# A nanobody against a DUF5615 domain-containing protein

The nanobody covers a patch of its target, a DUF5615 domain-containing protein, made of two helical stretches and the loops beside them. Nonpolar side chains lie among charged and polar ones, and the loop after the second helix carries two aspartates.

Target sequence: MELILDECIAESTRLVLKEAGFKIVNVEDILNSGIEDEKIFEYSANQKIPIITHDRGFGILYHFSKIKPPTIIILQVLSPHPEATNKLLIKFLTHFDLDKPQNYDKLIIISKTNIRIRSK

Starting nanobody: QVQLQESGGGLVQAGGSLRLSCAASEHTSSIVAMGWFRQAPGKEREFVAAILRIFGLIYYADSVKGRFTISRDNAKRTQYLQMSSLKPEDTAVYYCAAWRGLSGTLGPEKVDYWGQGTQVTVSS

Computed backbone of the complex, before any changes:
Amino acid sequence: MELILDECIAESTRLVLKEAGFKIVNVEDILNSGIEDEKIFEYSANQKIPIITHDRGFGILYHFSKIKPPTIIILQVLSPHPEATNKLLIKFLTHFDLDKPQNYDKLIIISKTNIRIRSK
Amino acid sequence: QVQLQESGGGLVQAGGSLRLSCAASEHTSSIVAMGWFRQAPGKEREFVAAILRIFGLIYYADSVKGRFTISRDNAKRTQYLQMSSLKPEDTAVYYCAAWRGLSGTLGPEKVDYWGQGTQVTVSS
């Protein structure tokens, strides 16, 4: 299963996702231009590849874009210690099937204490 | 294809214990989780337990929680299911399972490799 990660995602988070069997898509290799959030969003939506990011701007794209959105996971890290967030992310992914059609278009917000799932 | 080989099944009295083992033949670096399912006659294959490589996270079905313990020996490429306080309703064929990815629940439809199964029979 493929995932698109924001450049600001911690290296430890990249490693645990790779160790969990996810393939990290490098959008710089695919899009060939200065990458704007809208282009990453459109690519993700067209390919049905979820985005993991710290950037709340993807929440705005999720709600206001005219295209059917992809699944977006926003990590709200309030601390420089990603370890608790990494474990919570992996726990979530063992219970939420990103590969099911009904789960291709969710906005998921992961904070230190909870997980919220929204539909458009 | 990776081969999974179960052992340790057999006949045991109610209240007794058994330890199941599952050895992987080779190339387990792509395996991210290993676990057990069981199937009683006339029933669907059901989840029993799983252990993840990452963080050592462990999951049990409610029906076995507190009685069964899953563990892993990475050096031997082997996982174990220690079964205690066995009941007649634990009678089933037990299947070793392995997953290459966590893109969903640890359901049987996501299993990449199955063992052949080992019979566990609990007599009253």
């Amino acid at each position: 299963m493929e995932l698109i990660l924001d450049e600001c995602i911690a290296e430890s988070t990249r490693l645990v996702l790779k160790e969990a069997g996810f393939k990290i898509v490098n959008v710089e290799d695919i899009l060939n231009s200065g990458i704007e959030d809208e282009k990453i969003f459109e690519y993700s939506a067209n390919q049905k590849i979820p985005i993991i990011t710290h950037d709340r701007g993807f929440g705005i794209l999720y709600h206001f874009s005219k295209i059917k959105p992809p699944t977006i996971i926003i990590l709200q890290v309030l601390s420089p210690h990603p370890e608790a967030t990494n474990k919570l992310l992996i726990k979530f992914l063992t219970h939420f099937d990103l590969d099911k059609p009904q789960n291709y278009d969710k906005l998921i917000i992961i904070s230190k204490t909870n997980i919220r799932i929204r539909s458009k | 294809q990776v081969q999974l080989q179960e052992s340790g099944g057999g006949l045991v009295q109610a209240g007794g214990s058994l330890r199941l083992s599952c050895a992987a033949s080779e190339h387990t670096s792509s395996i991210v989780a290993m676990g057990w399912f069981r199937q009683a006659p006339g029933k669907e294959r059901e989840f029993v337990a799983a252990i993840l490589r990452i963080f050592g996270l462990i999951y049990y079905a409610d029906s076995v929680k507190g009685r069964f313990t899953i563990s892993r020996d990475n050096a031997k490429r082997t996982q174990y299911l220690q079964m205690s306080s066995l009941k007649p309703e634990d009678t089933a064929v037990y299947y070793c399972a392995a997953w290459r990815g966590l893109s969903g629940t640890l359901g049987p439809e996501k299993v990449d490799y199955w063992g052949q199964g080992t019979q566990v029979t609990v007599s009253s």

All structures here are computed, so every effect on binding is a prediction and not a measurement. Residues are numbered sequentially along each chain, with no antibody numbering scheme. Substitutions are always in the binder, and each variant is built on the running best and compared with it.

## CDR3 and CDR2 across the helices

Binder Leu102, in CDR3, rests against target Ala20, Phe22 and Thr94 and shares a backbone hydrogen bond with Ala20. What does L102E do?

Prediction: The variant is far inferior by the score. The model finds no reliable placement for it, plausibly because a carboxylate is costly to bury in such a nonpolar spot.

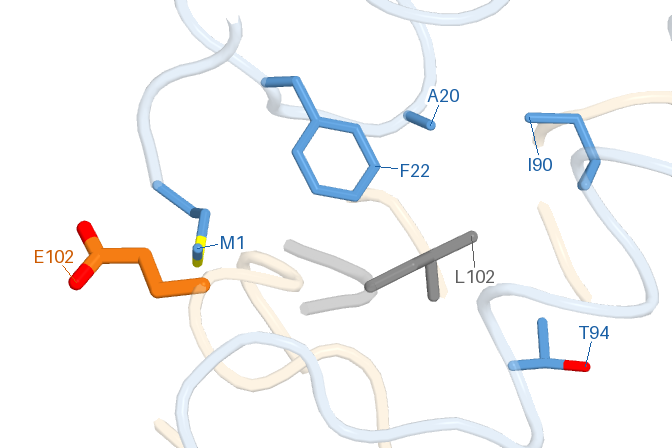
L102E overlaid on the earlier pose near target Ala20, Phe22 and Thr94, with the old side chain gray, the new one orange and target residues blue. Here and below, any dashes link polar atoms that lie close in one sampled model; the description keeps to bonds found in a majority of the models.

Binder Leu52 lies against target Thr94, while binder Arg100 only grazes target Ala20 and Gly21. How does L52H+R100S fare?

Prediction: It is expected to bind much more weakly. Its position on the target is uncertain, so contacts cannot show which substitution is responsible.

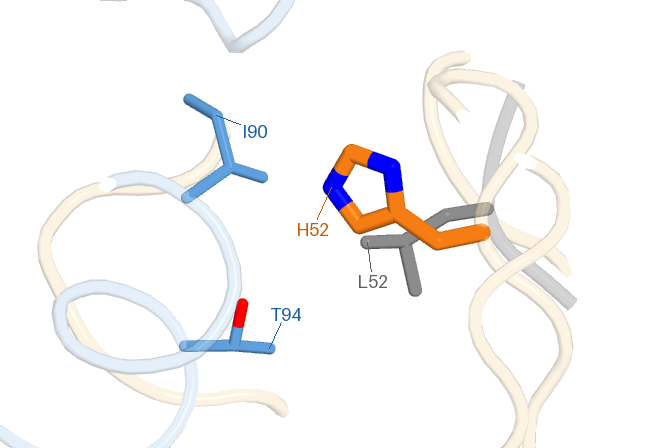
L52H beside target Ile90 and Thr94.

What about L52Y+K110R, which changes the same leucine next to target Thr94, along with a lysine that forms salt bridges to target Asp97 and Asp99?

Prediction: The score is about level, and the starting design remains the running best. Binder Tyr52 still meets the threonine and Arg110 keeps both salt bridges, so each seems to do its predecessor's job.

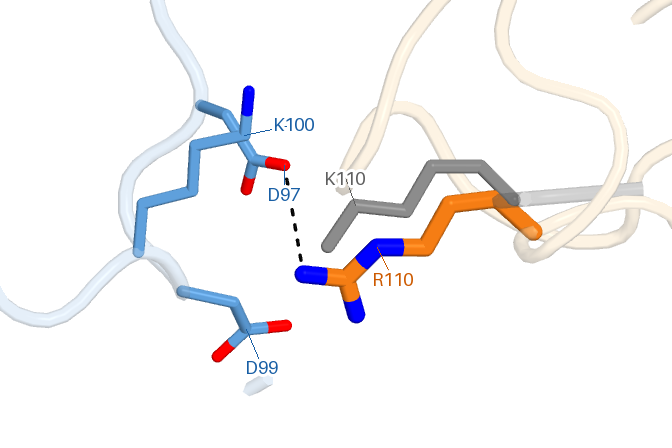
K110R with target Asp97, Asp99 and Lys100.

Binder Phe55 sits against target Asn86, Lys87 and Ile90, and binder Leu102 against target Ala20, Phe22 and Thr94. What follows from F55W+L102Q?

Prediction: Much weaker binding is expected, and no dependable complex emerges. The larger ring may crowd the helix, or the amide may suit the leucine's nonpolar site poorly; the pair cannot separate these explanations.

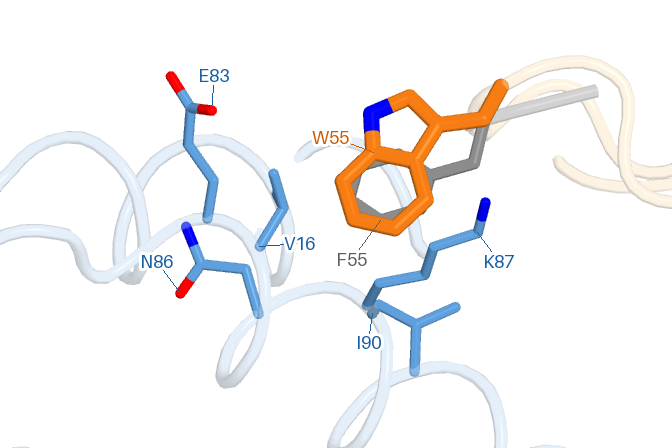
F55W overlaid on the earlier pose near target Asn86, Lys87 and Ile90.

Binder Thr105 touches target His95. What happens when T105S removes its methyl group?

Prediction: Modelled binding is essentially unchanged, and the substitution is not kept. Binder Ser105 trades the histidine contact for a backbone hydrogen bond with target Leu93, apparently an even exchange.

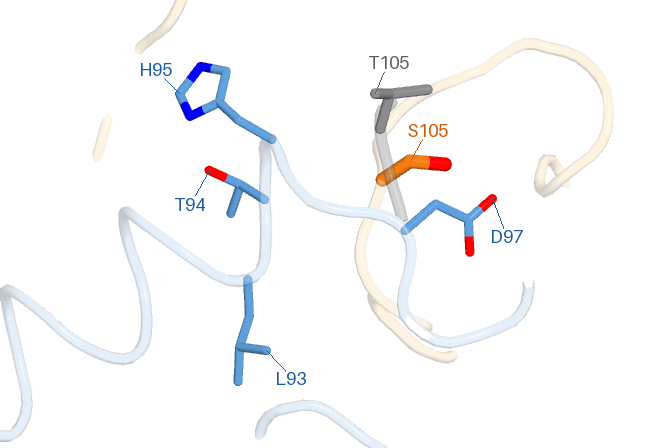
T105S among target Leu93, Thr94, His95 and Asp97.

F55L+K110Y replaces both the ring lying on target Asn86, Lys87 and Ile90 and the lysine paired with target Asp97 and Asp99. How does it compare?

Prediction: This variant is inferior by the score. Binder Leu55 keeps the helix contacts and also reaches target Val16. Binder Tyr110 touches and hydrogen-bonds to target Asp97, but the salt bridges are gone. Losing a positive charge beside the acidic loop is a likely cost, though losing the ring at position 55 may matter too.

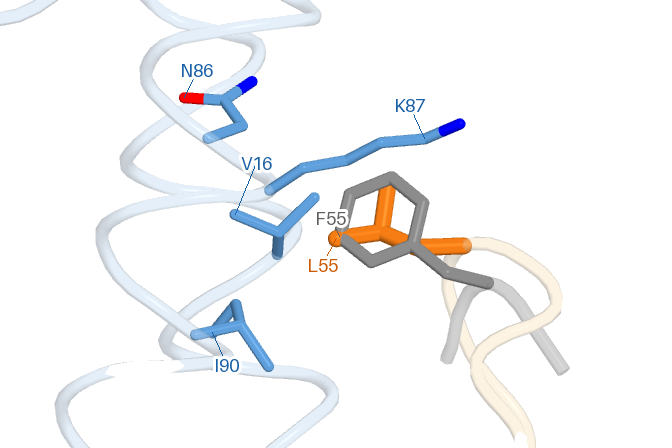
F55L with target Val16, Asn86, Lys87 and Ile90.

## The target's loops and neighbouring helix faces

Binder Gly101 has no side chain and only brushes target Ala20 and Gly21. What is the effect of G101I?

Prediction: The variant is predicted to bind more tightly and becomes the running best. Binder Ile101 settles against target Met1, Gly21 and Phe22, probably covering nonpolar surface that glycine leaves open. Its neighbours adjust: binder Ser103 shifts from target Met1 to Phe22, and binder Gly104 gains a backbone hydrogen bond with target Leu93. The gain comes even though binder Thr105 leaves target His95 and binder Lys110 loses its bridge to target Asp99.

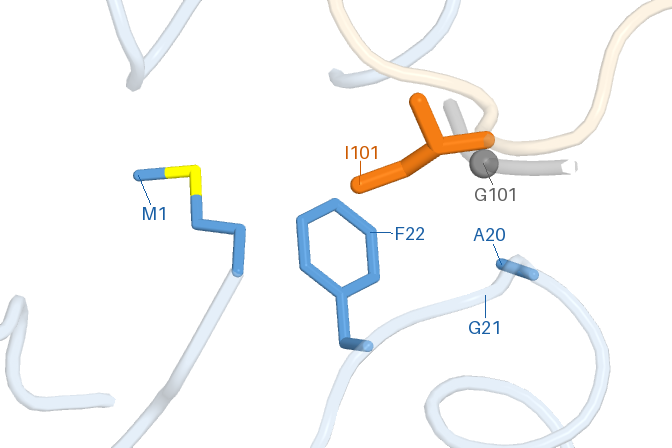
G101I beside target Met1, Ala20, Gly21 and Phe22.

Binder Ser103 now touches target Phe22 and hydrogen-bonds to the backbone of target Leu98, while binder Leu106 skims target Thr94. What does S103K+L106T change?

Prediction: The score hardly moves, so neither substitution is carried forward. Binder Lys103 forms a salt bridge with target Asp99, which may offset the loss of the serine's contacts. Binder Thr106 makes no lasting contact.

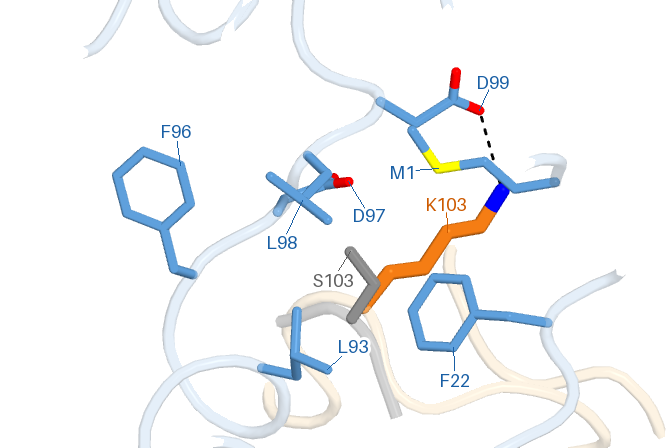
S103K near target Phe22, Leu98 and Asp99.

L57Q+S103D alters that same serine, by target Phe22 and Leu98, and a CDR2 leucine that leans on target Lys91. What is the result?

Prediction: The pair is far inferior by the score, with no trustworthy binding geometry. Target Asp97 and Asp99 may repel the new aspartate, although the more polar residue at binder position 57 could share the blame.

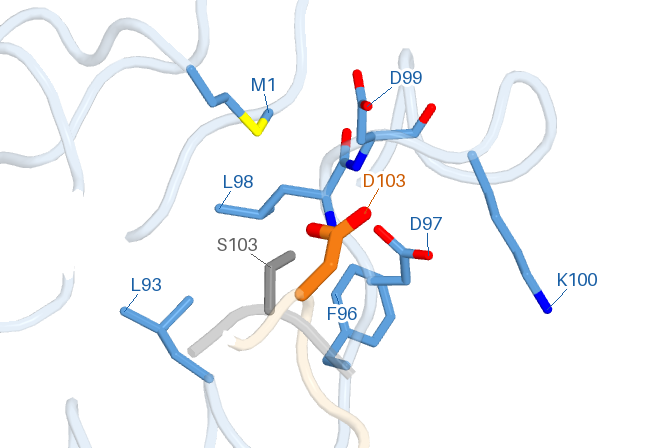
S103D overlaid on the earlier pose near target Asp97, Leu98 and Asp99.

Binder Ile54 contacts target Val16, Glu19, Ala20 and Ile90, and binder Leu102 now lies between target Ala20 and Thr94. How does I54L+L102F fare?

Prediction: Computed binding is much weaker. Binder Leu54 loses target Ile90, while binder Phe102 picks it up and retains the backbone bond to target Ala20. These modest shifts do not explain so large a drop, though the ring may be an awkward fit.

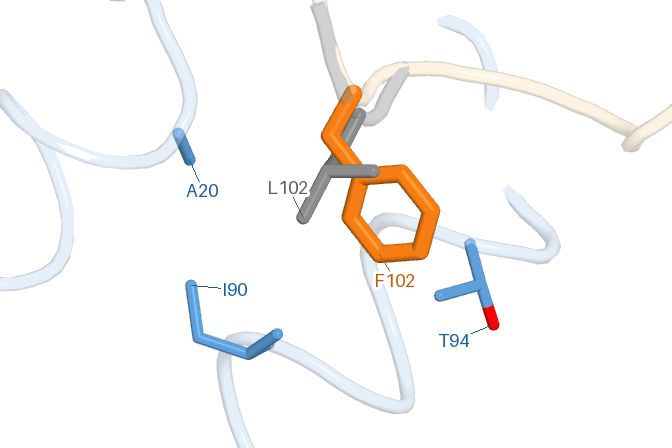
L102F with target Ala20, Ile90 and Thr94.

With binder Leu57 on target Lys91 and binder Arg100 at the fringe of target Ala20 and Gly21, what do the two aromatic rings of L57F+R100Y bring?

Prediction: The variant scores about the same and is set aside. Binder Phe57 spreads over target Lys87, Ile90 and Lys91, and binder Tyr100 stays peripheral. Binder Tyr59 loses its hydrogen bond to target Thr94 and binder Leu102 its contact there, perhaps cancelling any benefit.

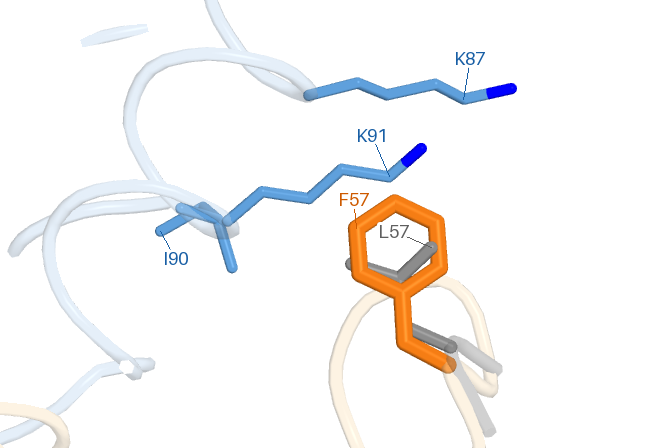
L57F against target Lys87, Ile90 and Lys91.

L57M+I101R replaces the leucine on target Lys91 and the isoleucine on target Met1, Gly21 and Phe22. Where does it land?

Prediction: Expected binding is similar, and the running best stands. Binder Met57 adds contacts with target Lys87 and Ile90. Binder Arg101 keeps the isoleucine's partners and forms a salt bridge with target Asp99, which suggests that its long hydrocarbon stem can cover the same patch.

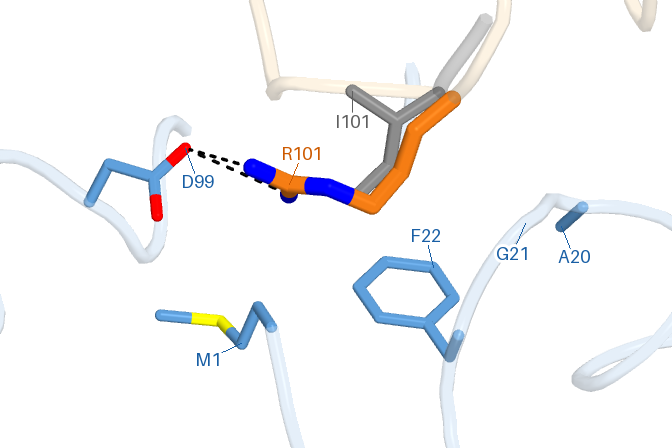
I101R with target Met1, Gly21, Phe22 and Asp99.

Binder Ile54 spans target Val16, Glu19, Ala20 and Ile90, while binder Ser103 meets target Phe22 and the Leu98 backbone. What does I54L+S103T do?

Prediction: It is superior by the score, and both substitutions join G101I in the running best. Binder Leu54 keeps all the isoleucine's partners. Binder Thr103 retains the serine's contacts and adds a hydrogen bond to the backbone of target Phe96, and binder Lys110 regains target Asp99. Threonine's branch may hold the hydroxyl in a useful orientation, but neither substitution is tested alone. Since Leu54 is acceptable here, L102F looks the likelier cause of the drop with I54L+L102F.

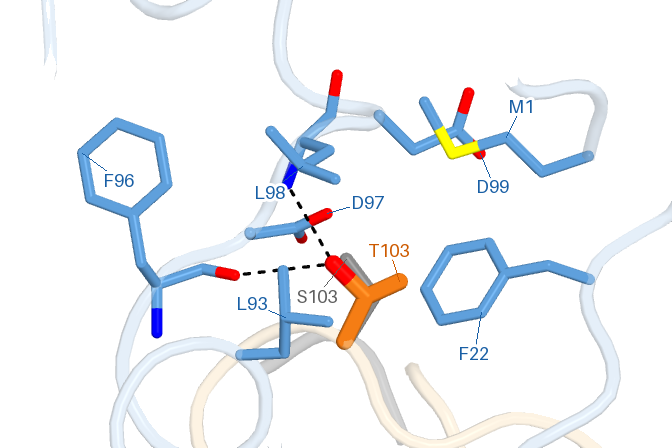
S103T beside target Phe22, Phe96 and Leu98.

## Along the second helix and around Phe22

Binder Tyr59 lies over target Thr94 and His95, and binder Arg100 still scarcely reaches target Ala20 and Gly21. How does Y59E+R100V compare?

Prediction: It is predicted to bind more weakly. Binder Glu59 hydrogen-bonds to target His95 but gives up the ring's broad contact, probably a poor trade. Binder Val100 remains marginal to the interface, though an indirect effect is possible.

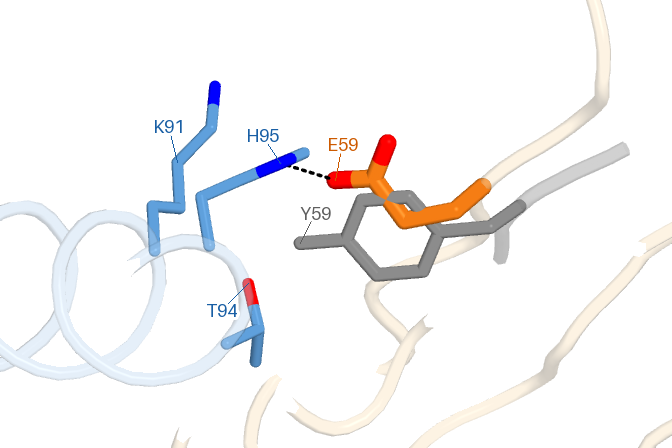
Y59E near target Lys91, Thr94 and His95.

Binder Leu52 now lightly touches target Ile90 and Thr94, while binder Thr103 contacts target Phe22 and bonds to the Phe96 and Leu98 backbone. What comes of L52Q+T103V?

Prediction: By the score, the variant is far inferior. Binder Val103 touches target Phe22 and Asp97 but has no hydroxyl, and the threonine's hydrogen bonds disappear, as does a backbone bond from binder Gly104 to target Phe96. That loss is a plausible cause. Binder Gln52 may also contribute, despite its new hydrogen bond to target Thr94.

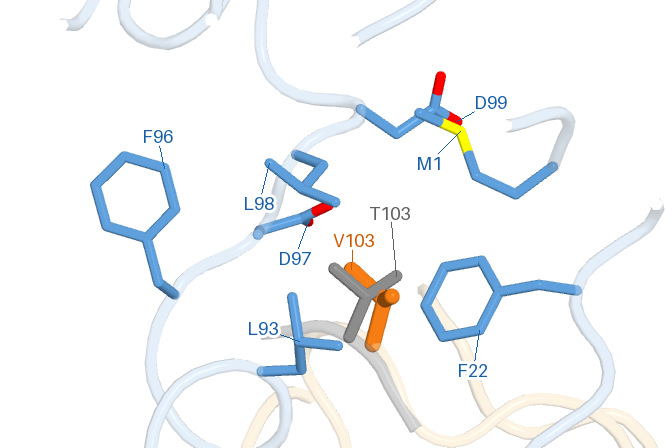
T103V among target Phe22, Phe96, Asp97 and Leu98.

Binder Ile101 covers target Met1, Gly21 and Phe22, and binder Leu102 holds target Ala20 through both side chain and backbone. What happens with I101N+L102H?

Prediction: Modelled binding is far weaker, and the nanobody has no well-defined placement. Making two adjacent residues polar probably deprives CDR3 of its nonpolar footing.

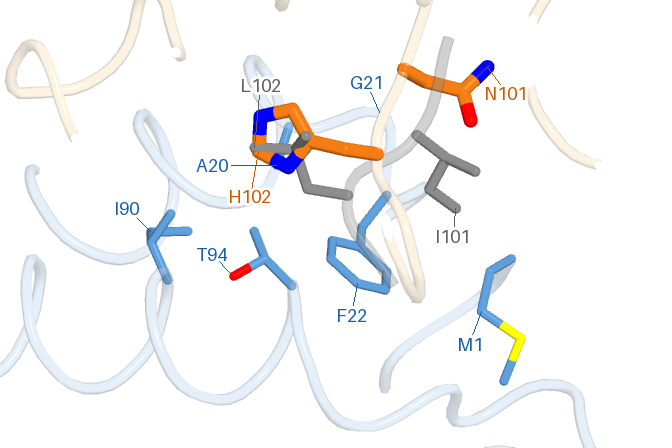
I101N+L102H near target Met1, Ala20, Gly21 and Phe22.

Binder Phe55 now contacts target Val16, Asn86, Lys87 and Ile90, whereas binder Gly107 has no consistent partner on the target. What does F55Y+G107S do?

Prediction: Tighter binding is expected, and the pair enters the running best. Binder Tyr55 keeps target Asn86, Lys87 and Ile90 and exchanges Val16 for Glu83, so its hydroxyl may suit this polar end of the helix. Binder Ser107 also lacks a regular partner but could influence the shape of CDR3, so the credit cannot be assigned to either alone.

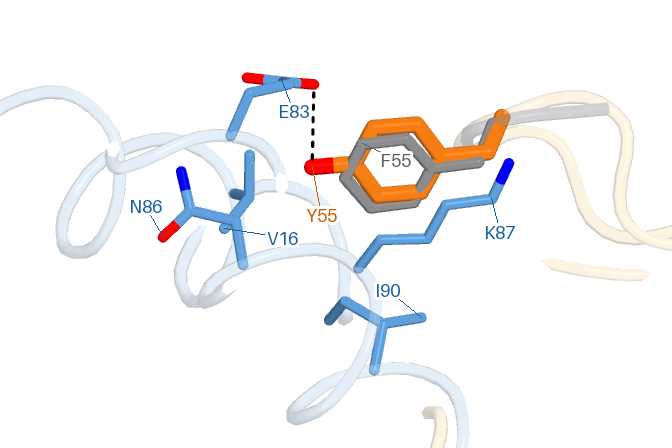
F55Y with target Val16, Glu83, Asn86, Lys87 and Ile90.

## The whole interface

The overall best design carries I54L+F55Y+G101I+S103T+G107S. It is far superior to the start by the score, and its interface is modelled with confidence.

Final nanobody: QVQLQESGGGLVQAGGSLRLSCAASEHTSSIVAMGWFRQAPGKEREFVAAILRLYGLIYYADSVKGRFTISRDNAKRTQYLQMSSLKPEDTAVYYCAAWRILTGTLSPEKVDYWGQGTQVTVSS

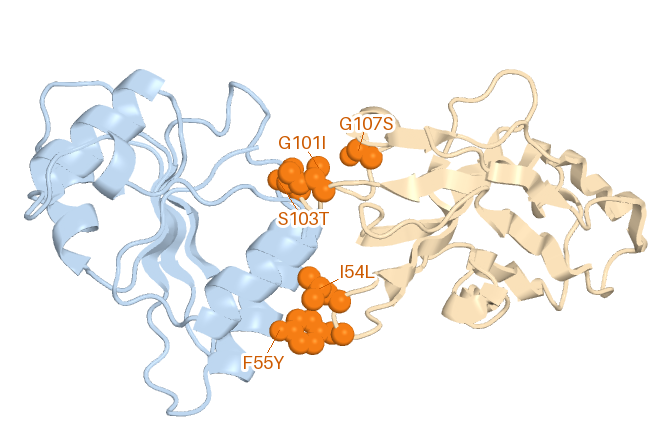
The final complex, with the target pale blue, the binder pale orange and side chains that differ from the start as orange spheres.

In CDR2, the predictions favor mostly nonpolar side chains laid across the target's helices: an aliphatic residue at binder position 54 between target Val16 and Ile90, tyrosine at 55 reaching toward target Glu83, and an aromatic ring at 59 over target Thr94 and His95. Binder position 52 accepts leucine or tyrosine, and 57 accepts leucine, methionine or phenylalanine, with no clear gain from the extra contacts.

In CDR3, they favor a side chain at 101 with enough hydrocarbon to cover target Met1 and Phe22, and leucine at 102 against target Ala20. They also favor threonine at 103, bonding to the backbone of target Phe96 and Leu98, and a positive charge at 110 facing target Asp97 and Asp99. Backbone hydrogen bonds from binder Gly104 and Thr105 tie the loop to the end of the second helix.

The clearest thing to avoid is replacing binder Leu102, since every variant that does so is predicted to bind much more weakly. On the less direct evidence of paired substitutions, the predictions also disfavor histidine or glutamine at binder position 52, glutamate at 59, aspartate or valine at 103, and loss of the charge at 110.